Antibody substitutions against a DUF4880 protein

An arginine in a loop of the target, a DUF4880 domain-containing protein from Burkholderiales, met both chains of the starting antibody Fv. No binder here was made or tested, and all structures and binding effects are predictions.

Target: METNEWIARCSARLHAQWPRLHREQRDEVARDLWHDQRWQQSEPEVAVVEWLSQGIPVPVGTQL

Starting design: VH: EVQLVESGGGLVQPGGSLRLSCAASGFTFSSYDMHWVRQAPGKGLEWVASIDPSDGDTYYADSVKGRFTISADTSKNTAYLQMNSLRAEDTAVYYCARDNYTLMGALDYWGQGTLVTVSS VL: DIQMTQSPSSLSASVGDRVTITCRASQSIFYILAWYQQKPGKAPKLLIYSATSLQSGVPSRFSGSRSGTDFTLTISSLQPEDFATYYCQQSLSELWTFGQGTKVEIK

Numbering is sequential along each chain, and residues without a heavy-chain or light-chain label belong to the target. That arginine, Arg20, hydrogen-bonded to heavy-chain Ser50 and lay against heavy-chain Tyr59 and light-chain Trp96. Nearby, light-chain Ile32 and Leu92 and heavy-chain Met104 gathered around Trp18.

The first mutant, light-chain E94D, was predicted to match the starting design. The shorter CDR-L3 side chain no longer rested against Arg20, but the backbone hydrogen bond to it survived, and heavy-chain Met104 reached Val58. Such a bond need not depend on side-chain length. Glutamate stayed.

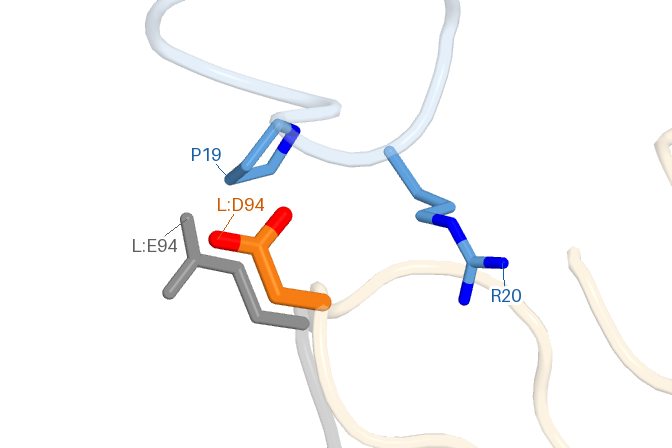
Light-chain E94D beside Pro19 and Arg20, with the old side chain gray, the new one orange and target residues blue. These views use one predicted model apiece and draw its polar contacts as dashes; a bond that most other predictions lack is treated as absent in the text.

After heavy-chain G105A, computed affinity was again about the same. Glycine and alanine alike only grazed Trp18 from CDR-H3, so the added methyl found little to do, while heavy-chain Tyr101 lost touch with Leu21. Glycine was retained.

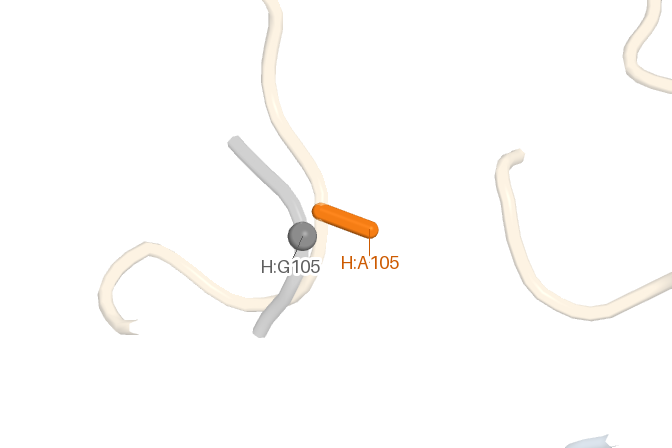
Heavy-chain G105A, with no target residue close enough to draw.

With heavy-chain T102D and M104L, the complex was predicted to bind less tightly, and both were dropped. In CDR-H3, the threonine had brushed Pro57 and Val58, and the methionine had leaned on Trp18. The mutant could not be placed reliably. A charge beside nonpolar residues may have been costly, but neither substitution was isolated.

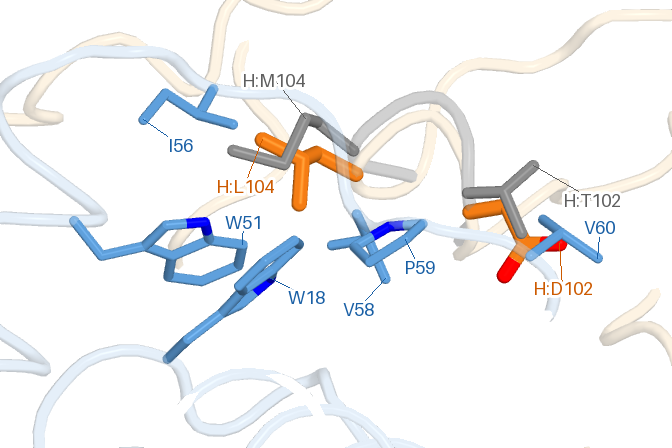
Heavy-chain T102D and M104L overlaid on the earlier pose, near Trp18, Trp51, Ile56 and Val58.

The mutant carrying heavy-chain Y59K was predicted to underperform the starting design. Its placement was also uncertain. Lysine probably suited this CDR-H2 position poorly because it replaced a ring lying against Arg20 with a like charge. Tyrosine remained.

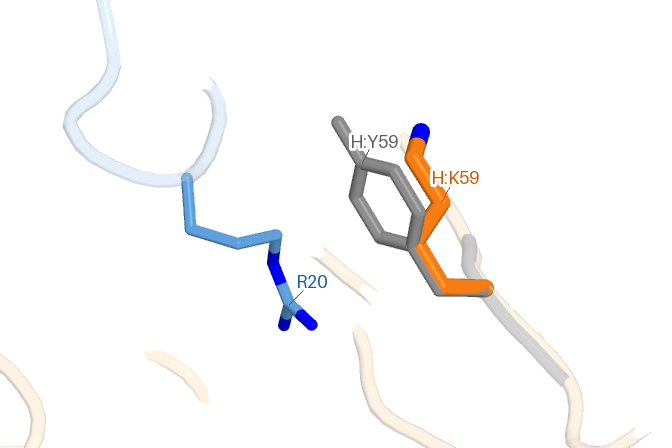
Heavy-chain Y59K overlaid on the earlier pose, beside Arg20.

Heavy-chain D52E with light-chain L92R brought a predicted gain in affinity and became the best design so far. The CDR-H2 glutamate touched His22, as aspartate had. In CDR-L3, arginine exchanged leucine's contact with Trp18 for hydrogen bonds to the side chain and backbone of Gln17. A long hydrogen-bond donor suits that polar spot, although the credit belonged to the pair.

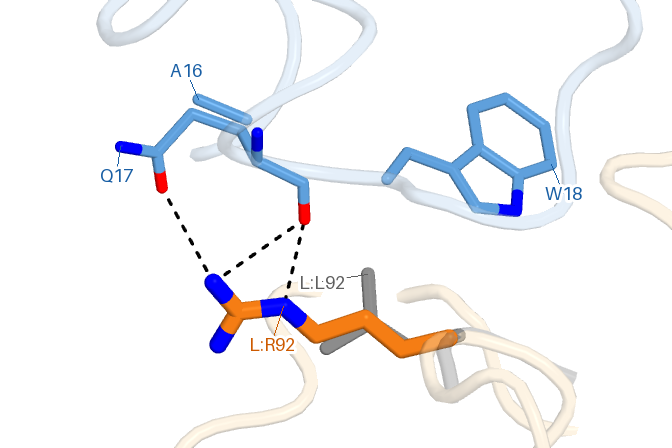
Light-chain L92R beside Ala16, Gln17 and Trp18.

The heavy-chain L103V mutant was modelled to bind more tightly than the best design so far, and replaced it. Neither side chain at this CDR-H3 position made lasting contact, but the pose shifted. Heavy-chain Glu52 formed a salt bridge with Arg20, and light-chain Glu94 moved its packing from Arg20 to Pro19. The benefit therefore seemed indirect.

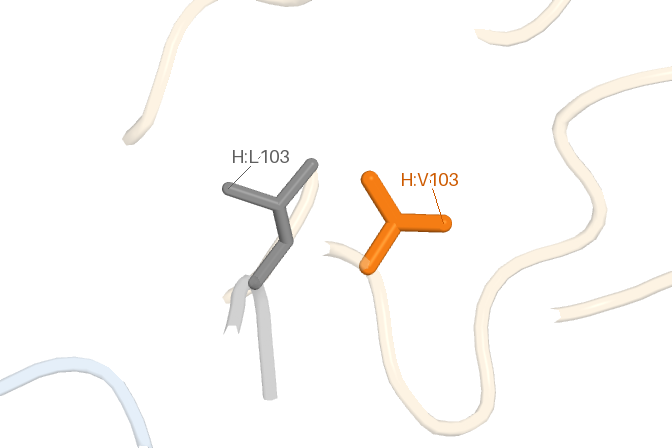
Heavy-chain L103V, with no target residue within drawing range.

Carrying heavy-chain D33E and Y59F, the binder was predicted to fall short of the best design so far. Phenylalanine preserved the ring contact with Arg20. The CDR-H1 glutamate gave up aspartate's hydrogen bond to His22 for a salt bridge with Arg20, while heavy-chain Glu52 lost its own. The acids may have competed for the same partner. Neither substitution was kept.

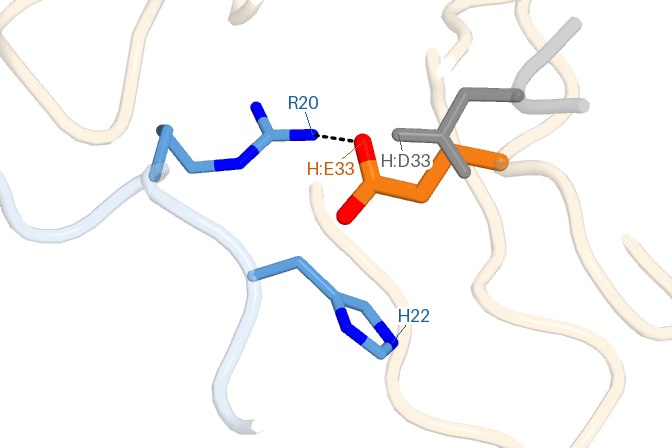
Heavy-chain D33E beside Arg20 and His22.

After heavy-chain M104L and light-chain R92L, expected affinity stayed roughly level. The heavy-chain leucine lay against Arg20, Leu21 and His22, where methionine had met Trp18, Leu21 and Gln25. The light-chain leucine returned to Trp18 at the cost of the Gln17 hydrogen bonds. Gains and losses may have cancelled, and the pair was set aside.

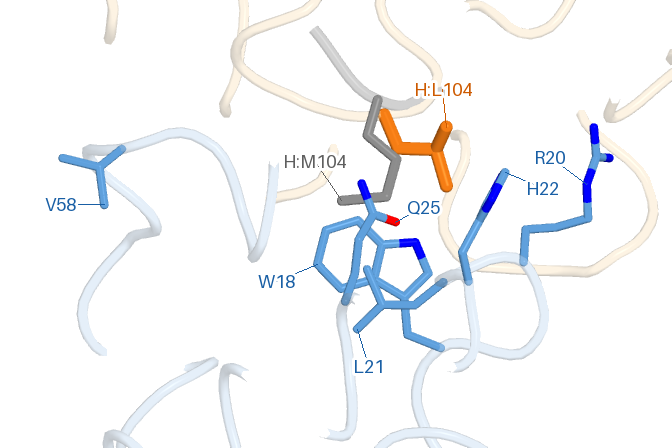
Heavy-chain M104L among Trp18, Arg20, Leu21, His22, Gln25 and Val58.

The complex with heavy-chain T58I and light-chain S91Y was computed to be tighter, making it the best design so far. Heavy-chain position 58, in CDR-H2, had no persistent contact before or after. The CDR-L3 tyrosine kept serine's backbone hydrogen bond to Trp18 and added packing against it, while heavy-chain Val103 reached Val58. An aromatic partner for tryptophan was a plausible explanation, though it was not tried alone.

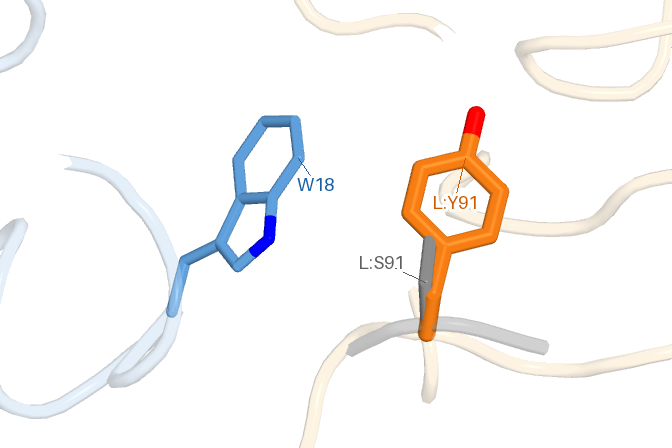
Light-chain S91Y beside Trp18.

The mutant combining heavy-chain D55S with light-chain R92E and W96D was predicted to bind far worse, and was discarded. No dependable pose emerged. The substitutions removed an aspartate touching His22, the arginine bonded to Gln17 and the tryptophan against Arg20. Any of these could have mattered, and acids near Arg20 apparently did not compensate.

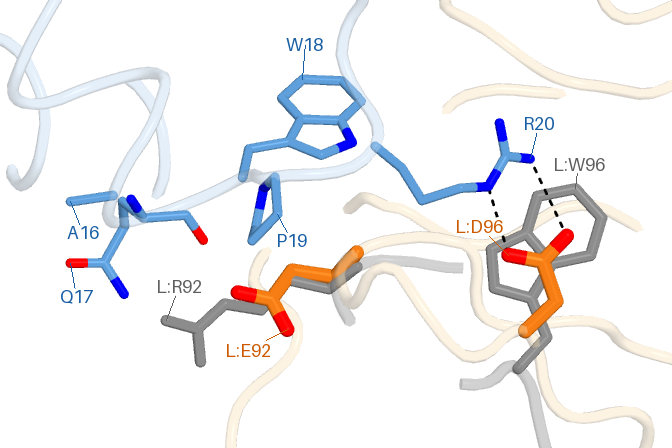
Light-chain R92E and W96D along Ala16 to Arg20.

After heavy-chain N100T, the binder showed a predicted loss in affinity, so asparagine stayed. It had only skimmed Leu64, and threonine held no steady contact. However, heavy-chain Val103 lost Val58 and heavy-chain Met104 lost Leu21, suggesting that the branched side chain disturbed CDR-H3.

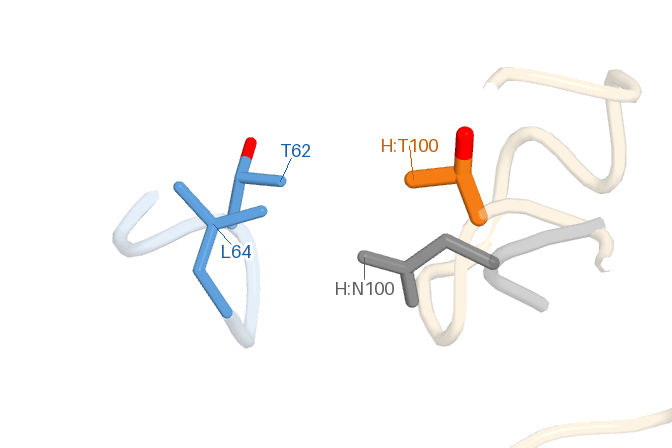
Heavy-chain N100T near Thr62 and Leu64.

With heavy-chain S54R, M104R and A106G, the complex was predicted to bind more tightly, and all were carried forward. In CDR-H2, heavy-chain Arg54 traded serine's hydrogen bond to His22 for a salt bridge with Glu24. Heavy-chain Arg104 left Trp18 and Leu21 and merely brushed Leu64, while heavy-chain position 106 stayed out of steady contact. Heavy-chain Val103 moved from Val58 onto Trp18, Leu21 and Ile56, a natural setting for a nonpolar side chain. Charge pairing, repacking or both could have helped.

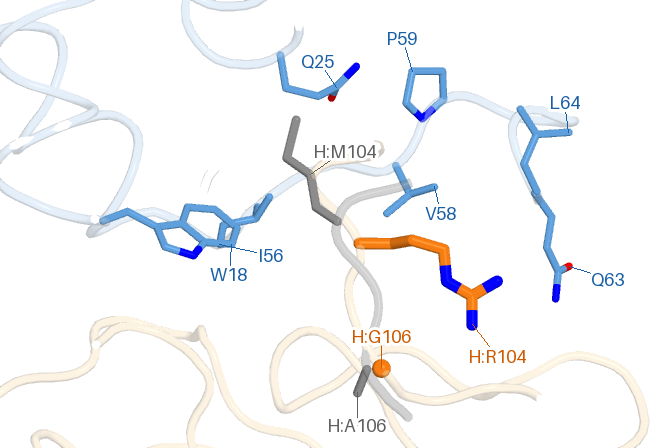
Heavy-chain M104R and A106G near Trp18, Gln25, Ile56, Val58 and Leu64.

The light-chain Q55A mutant was expected to match the best design so far. Neither glutamine nor alanine engaged the target consistently from this CDR-L2 position, which fitted the outcome. Glutamine stayed.

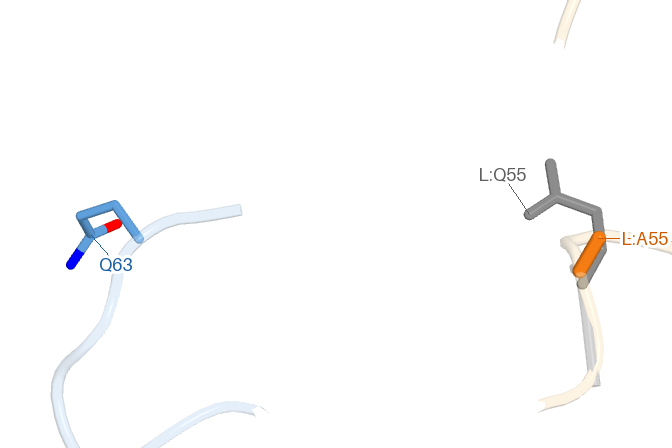
Light-chain Q55A near Gln63.

After heavy-chain D33E, E52P and Y59F, predicted affinity was about unchanged. Proline still touched His22 but surrendered the Arg20 salt bridge. Heavy-chain Glu33 took it over while still bonding to His22, and phenylalanine met both residues. Heavy-chain Asp55 lost its hold on His22 and Arg23, though new packing appeared elsewhere. Removing the rival acid may have made room for heavy-chain Glu33, but the background had also changed since its earlier appearance. The set was not adopted.

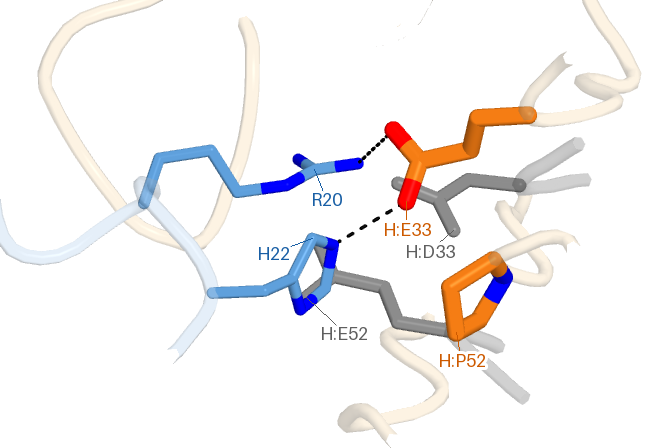
Heavy-chain D33E and E52P beside Arg20 and His22.

The heavy-chain N100S mutant was modelled to bind about as tightly as the best design so far. Neither asparagine nor serine held a lasting contact, and unbranched serine perhaps fitted the loop more easily than threonine had. Asparagine was kept.

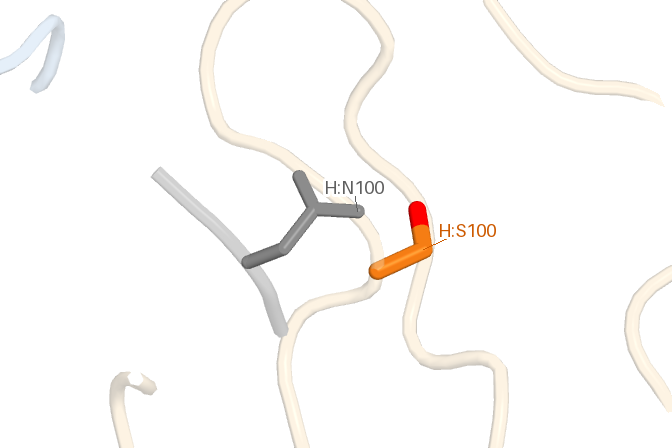
Heavy-chain N100S, with the earlier binder overlaid on the new pose and no target residue near enough to draw.

The best design overall carried heavy-chain D52E, S54R, T58I, L103V, M104R and A106G with light-chain S91Y and L92R. It was predicted to bind far better than the start, through a confidently modelled interface.

Final design: VH: EVQLVESGGGLVQPGGSLRLSCAASGFTFSSYDMHWVRQAPGKGLEWVASIEPRDGDIYYADSVKGRFTISADTSKNTAYLQMNSLRAEDTAVYYCARDNYTVRGGLDYWGQGTLVTVSS VL: DIQMTQSPSSLSASVGDRVTITCRASQSIFYILAWYQQKPGKAPKLLIYSATSLQSGVPSRFSGSRSGTDFTLTISSLQPEDFATYYCQQYRSELWTFGQGTKVEIK

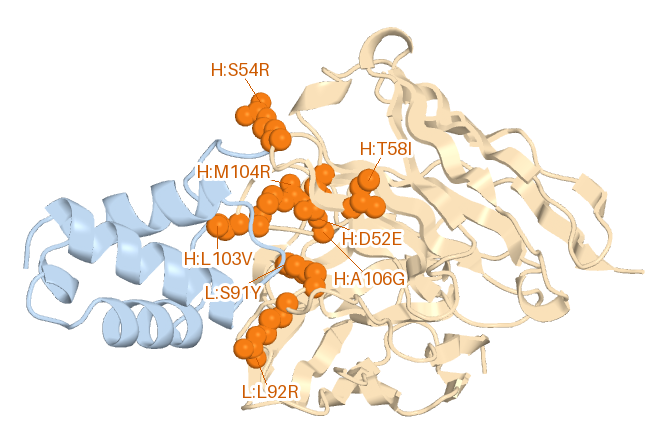
The final complex, with the target pale blue, the binder pale orange and side chains differing from the start as orange spheres.

The predictions favored surrounding Arg20 with rings at heavy-chain 59 and light-chain 96, a hydrogen-bonding serine at heavy-chain 50 and an acid such as heavy-chain Glu52. Around Trp18 they favored aromatic and nonpolar side chains, namely light-chain Tyr91 and Ile32 and heavy-chain Val103. Polar partners completed the best interface: heavy-chain Asp33 and Asp55 for His22, heavy-chain Arg54 for Glu24 and light-chain Arg92 for Gln17, although several arrived in groups and their separate worth remained uncertain. The predictions argued against lysine at heavy-chain 59 and threonine at heavy-chain 100 and, more tentatively, against rival acids at heavy-chain 33 and 52 or new acids at heavy-chain 102 and light-chain 92 and 96.